Student: The target is a dTDP-4-dehydrorhamnose 3,5-epimerase family protein from Bacteroidales: MDKITTIEGVSLSPLKQFVDERGAVFHVFRKLPDISQVEEVYISKVNFGVIKGWKKHSIMTQRFTVPYGAMEIVLFDDRNDSKTKGMFNRILLNDHDSYKQLIVPPNVWYAFRALSKEYSLLLNVADLIHDPKESEILPINTHLISYTWANIK

The starting binder is a nanobody, numbered sequentially along its chain: DVQLVESGGGSVQAGGSLRLSCAASGRNFSISNMAWFRQAPGKEREFVVAINLNDGSASYADSVKGRFTISVDNAKDTVYLQMNSLKPEDTAVYYCAAVVRYLNTGILRKYWGLGTQVTVSS

Tutor: All structures and effects here are a model's predictions, unverified by measurement.

Student: Is A35V predicted to improve on the starting design, our first parent?

Tutor: No, it is a large step backward. Ala35 in CDR1 rests against the target's Ile59, while the valine mutant has no reliable pose. There may be too little room for a branched side chain.

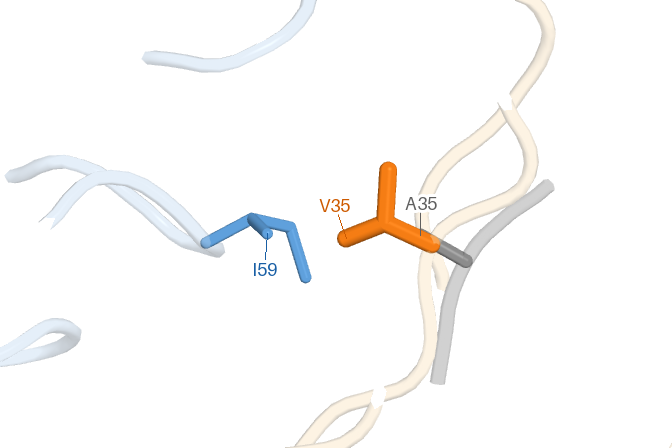
A35V overlaid on the parent's pose beside Ile59, with the old side chain gray, the new one orange and target residues blue. In every panel, a dashed line is a polar contact in that particular model; the text counts only contacts that most of the models share.

Student: Is it correct that S32Y outperforms the parent in the model?

Tutor: No, it underperforms badly. Ser32 in CDR1 only grazes the target's Asp81 and Asn107. With tyrosine the model cannot settle on a complex, so the contacts offer no explanation.

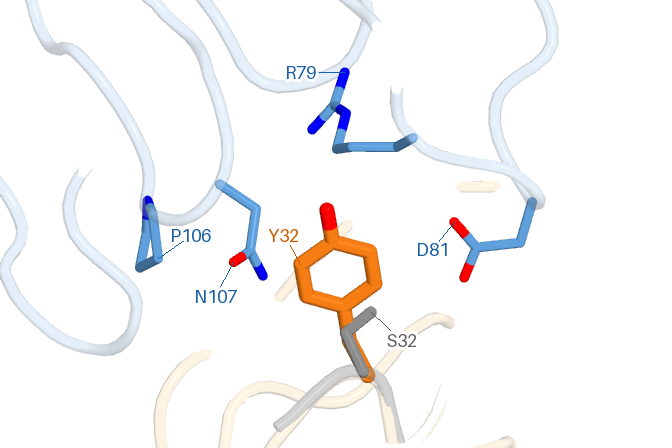
S32Y overlaid on the parent's pose, with the target's Arg79, Asp81, Pro106 and Asn107.

Student: Is S32I a predicted upgrade?

Tutor: No, a downgrade. Isoleucine brushes the target's Asn107 and loses the light touch on Asp81. It seems to bring hydrophobic bulk to a polar patch without gaining any packing.

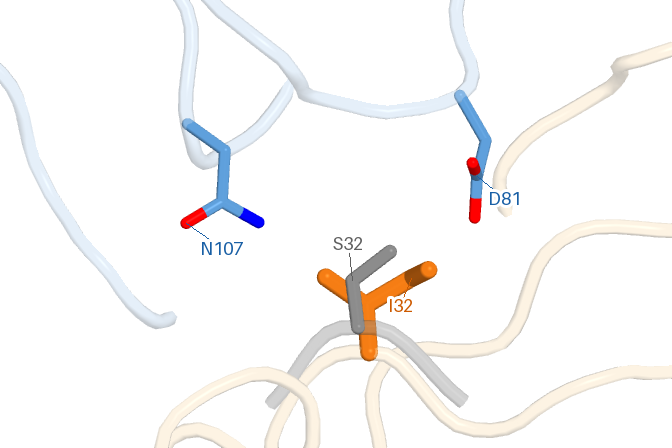
S32I with the target's Asp81 and Asn107.

Student: What happens to predicted binding with R101Q?

Tutor: It probably deteriorates. Arg101 in CDR3 forms a salt bridge with the target's Glu8 and a hydrogen bond to the backbone of Asp81. Neutral glutamine keeps neither, suggesting that positive charge matters here.

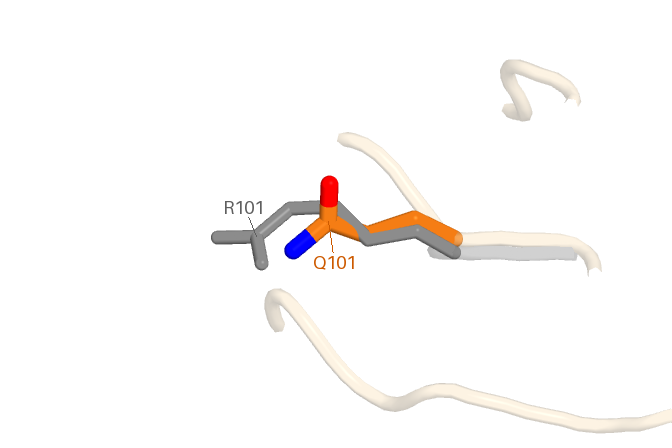
R101Q, with the old binder overlaid on the new pose and no target residue close enough to draw.

Student: How would you classify N33T+Y102L+I107P for predicted affinity?

Tutor: Strongly affinity-reducing, with no dependable pose. Asn33 in CDR1 lies against the target's Ser58 and hydrogen-bonds to its Asn107, whereas the binder's Tyr102 and Ile107 in CDR3 make no lasting contact. Losing the asparagine is a plausible cause, but this mutant does not isolate it.

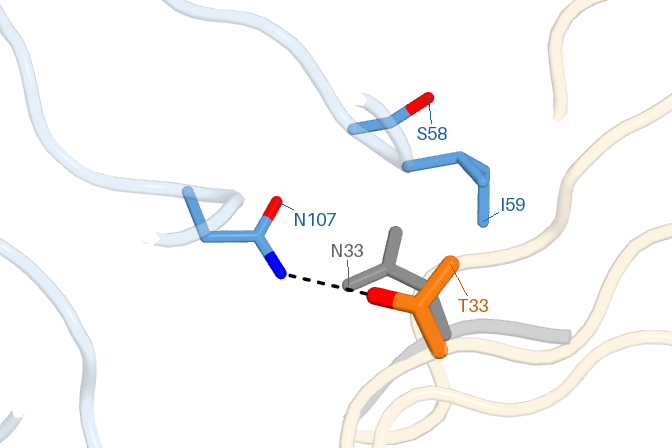
N33T with the target's Ser58, Ile59 and Asn107.

Student: Does L108F improve the modelled fit at the interface?

Tutor: Yes, predicted binding improves, and this becomes the parent. Leu108 in CDR3 sits against the target's Pro105; phenylalanine instead meets Glu8 and Arg79. Its broad ring probably suits the aliphatic stretches of those long side chains. The binder's Asn54 also gains contact with the target's Asn80.

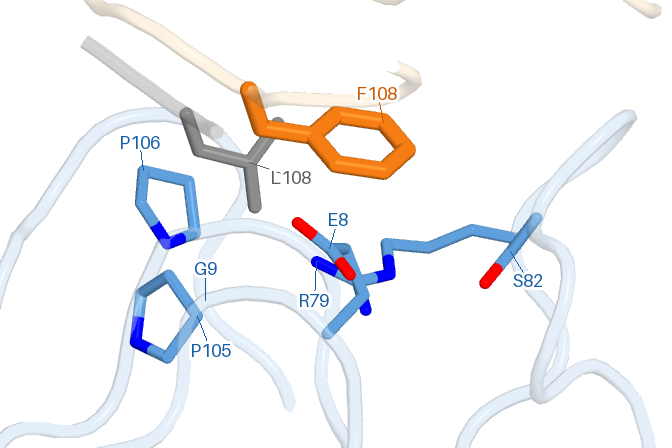
L108F with target residues including Glu8, Arg79, Ser82 and Pro105.

Student: Is N54S predicted to improve on this parent?

Tutor: No, it is a step backward. Serine at this CDR2 position keeps asparagine's contact with the target's Asn80 and even adds a hydrogen bond. Elsewhere, however, the binder's Lys110 stops packing against the target's Ile59, which might outweigh the gain.

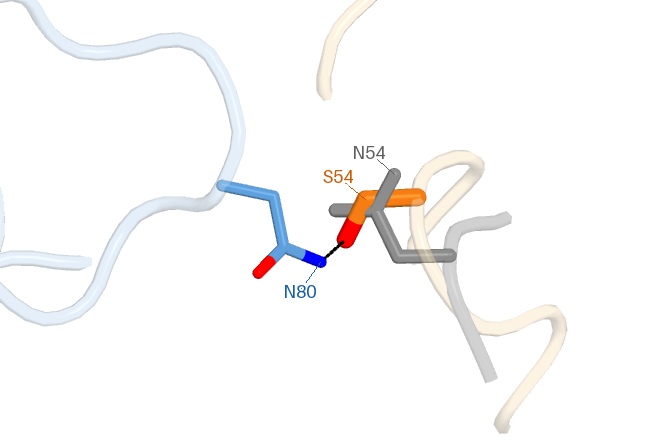
N54S with the target's Asn80.

Student: Does S32Y+Y102L+I107P outperform the parent in the model?

Tutor: It does, and all three substitutions carry forward. Ser32 only skims the target's Asn107, but Tyr32 lies against Arg79, Asn80 and Asn107. Binder position 102 still has no steady contact, and proline, like isoleucine, just brushes the target's Glu8. The binder's Asn33 gains a hydrogen bond to the backbone of target Ser58, while its Val99 loses contact with target Ile59.

Tyrosine alone fared badly earlier, so context seems to matter. Phe108 or a reshaped CDR3 may help accommodate it, but no single substitution can take the credit.

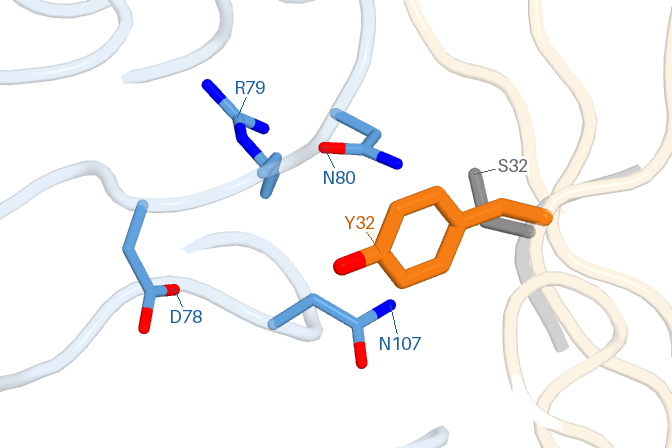
S32Y with the target's Asp78, Arg79, Asn80 and Asn107.

Student: Is Y32S+T105I+F108G a predicted upgrade?

Tutor: No, a downgrade. Tyr32 and Phe108 both lean on the target's Arg79 and nearby residues, and Thr105 in CDR3 grazes its Lys83. None of the replacements holds a contact. The binder shifts, making some new contacts but losing others with the target's Asn80, Ile129 and Asp131. Removing both rings is the likeliest cause, though their shares cannot be separated.

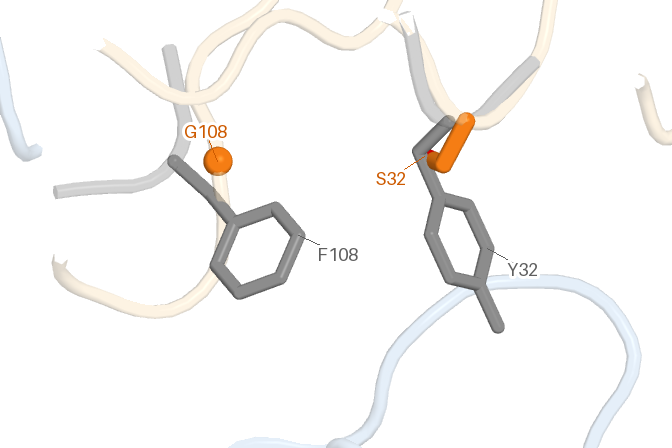
F108G and Y32S, with the old binder overlaid on the new pose and no target residue close enough to draw.

Student: What happens to predicted binding with S59E?

Tutor: It probably deteriorates sharply. The binder's Ser59 in CDR2 hydrogen-bonds to the backbone of the target's Lys133. Glutamate makes no stable contact, and the nanobody adopts a different pose. Despite the nearby lysine, a long acid seems a poor substitute for a short hydroxyl that can donate a hydrogen bond.

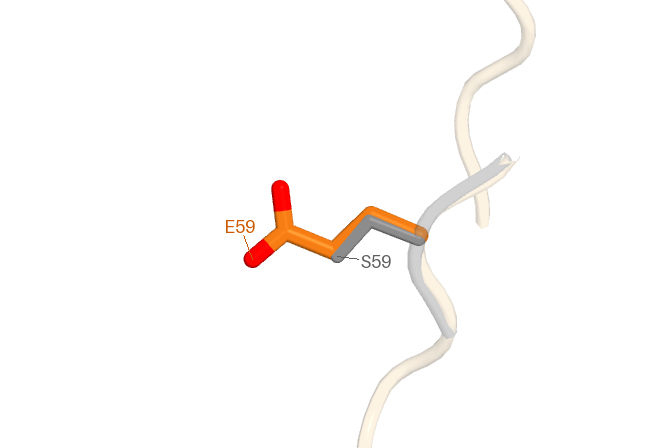
S59E, with the old binder overlaid on the new pose and no target residue close enough to draw.

Student: Is R101K expected to be affinity-enhancing, affinity-reducing or neutral?

Tutor: Affinity-enhancing, so it joins the parent. Arginine pairs with the target's Glu8 and bonds to the Asp81 backbone, but also presses against the positively charged Lys83. Lysine keeps the salt bridge, trades the hydrogen bond for packing on Asp81, and avoids Lys83. Together with the glutamine result, this suggests keeping the charge while easing the repulsion.

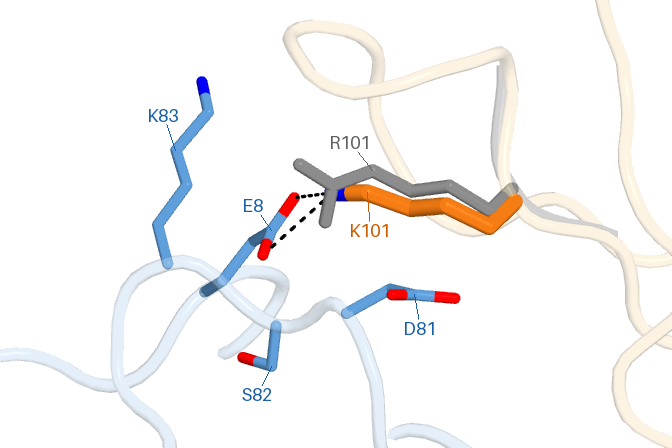
R101K with the target's Glu8, Asp81, Ser82 and Lys83.

Student: Does N104S improve the modelled fit?

Tutor: No, predicted binding is essentially unchanged, and the parent keeps Asn104. Neither side chain at this CDR3 position engages the target consistently.

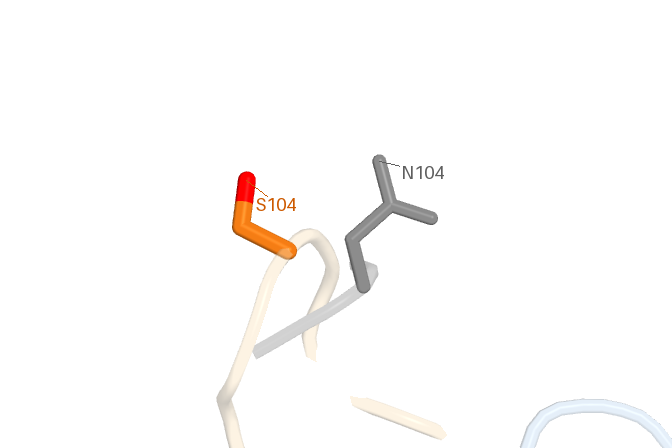
N104S, with no target residue close enough to draw.

Student: Is N33T+N54Y+K110Q predicted to improve on the parent?

Tutor: No, it is a large step backward. In the parent, Asn33 bonds to the target's Ser58 and Asn107, and Asn54 touches its Asn80. Lys110 in CDR3 rests on the target's Ile59, hydrogen-bonds to that backbone and to Thr61, and forms a salt bridge with Asp127.

The mutant docks differently: Thr33 meets the target's Thr148, Gln110 lies by its Phe76, Phe88 and Ser146, and Tyr54 has no steady partner. The new contacts apparently cannot replace the original polar network, but the blame cannot be divided.

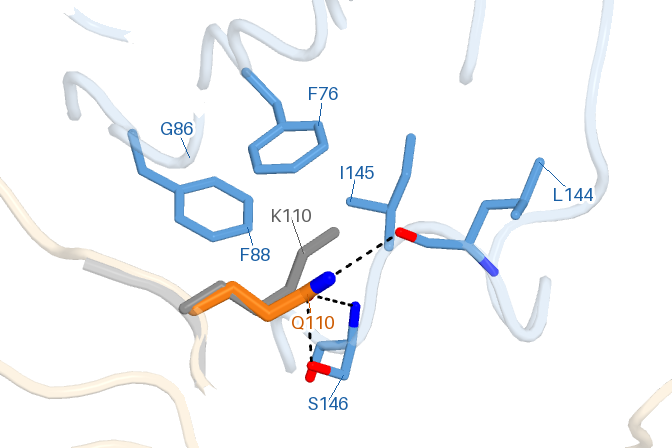
K110Q, with the old binder overlaid on the new pose, near target residues including Phe76, Phe88, Leu144 and Ser146.

Student: Does N54S outperform the present parent in the model?

Tutor: No, it is on par and is not kept. Asparagine packs against the target's Asn80, while serine now only skims it. Since this substitution hurt an earlier parent, its cost appears to depend on the surrounding residues.

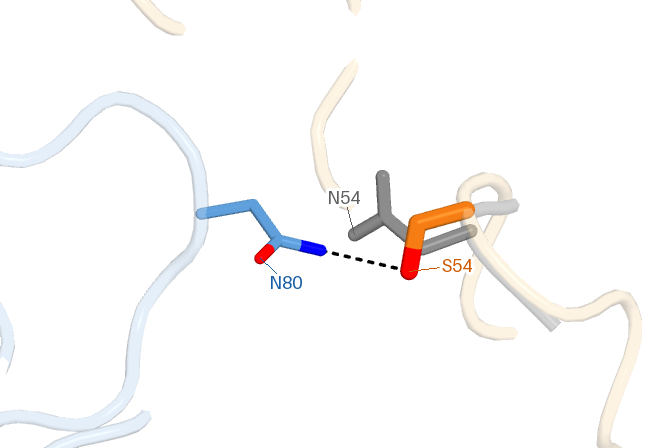
N54S with the target's Asn80.

Student: Is D55S a predicted upgrade?

Tutor: More of a sidegrade, so Asp55 stays. Neither residue at this CDR2 position holds on to the target, which may be why removing the charge matters little.

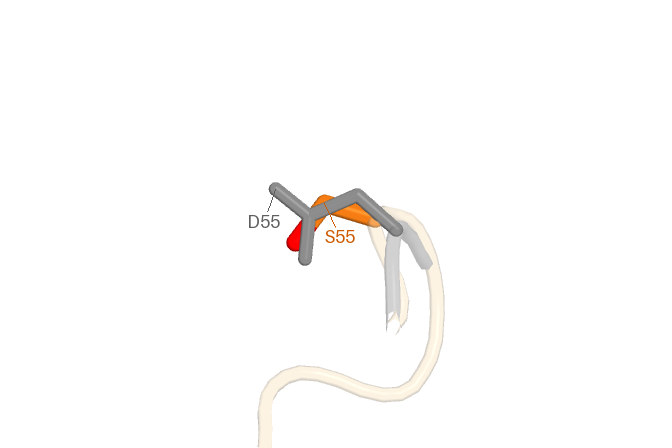
D55S, with no target residue close enough to draw.

Student: What happens to predicted binding with N33Q+F108R+K110R?

Tutor: It probably deteriorates severely, and no trustworthy pose emerges. The substitutions replace Asn33's hydrogen-bonding side chain with a longer one, put a positive charge where Phe108 meets the target's Arg79, and enlarge Lys110 within its polar network. Any of these could be responsible.

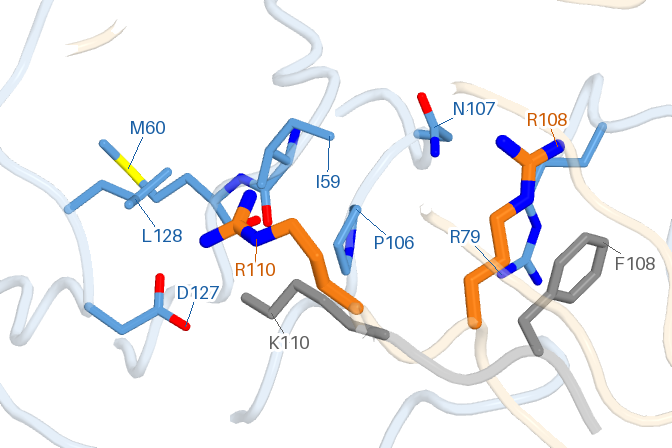
F108R and K110R overlaid on the parent's pose, with target residues including Ile59, Arg79 and Asp127.

Student: Which design comes out best overall?

Tutor: The one carrying S32Y+R101K+Y102L+I107P+L108F. It is predicted to bind far better than the starting nanobody, with a confidently modelled interface.

Its sequence is: DVQLVESGGGSVQAGGSLRLSCAASGRNFSIYNMAWFRQAPGKEREFVVAINLNDGSASYADSVKGRFTISVDNAKDTVYLQMNSLKPEDTAVYYCAAVVKLLNTGPFRKYWGLGTQVTVSS

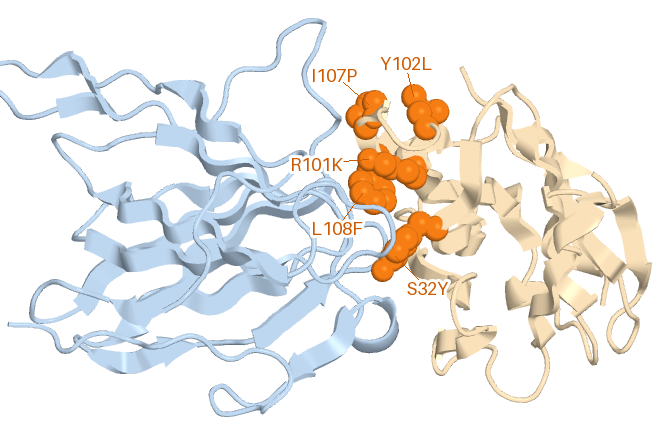
The final complex, with the target pale blue, the binder pale orange and side chains that differ from the start as orange spheres.

Student: What does this target want from a binder?

Tutor: The predictions favor aromatic packing around the target's Arg79, from Phe108 and, in the right context, Tyr32, which arrives with Leu102 and Pro107. They favor a positive charge at binder position 101 facing the target's Glu8, preferably lysine. Small residues suit two sites: Ala35 against the target's Ile59 and Ser59 beside its Lys133 backbone.

Asn33 and Lys110 appear to be polar anchors worth keeping, though neither is tested alone. The framework supplies further contacts, all untested: Phe37, Glu44, Phe47 and Trp112 cover target residues from Leu128 to Glu134, and Asp62 pairs with the target's Lys133.

The predictions argue against valine at 35, glutamate at 59, isoleucine at 32, glutamine at 101, and stripping out both rings. Binder positions 55 and 104 tolerate serine, as does 54 in the final design, but with no predicted gain.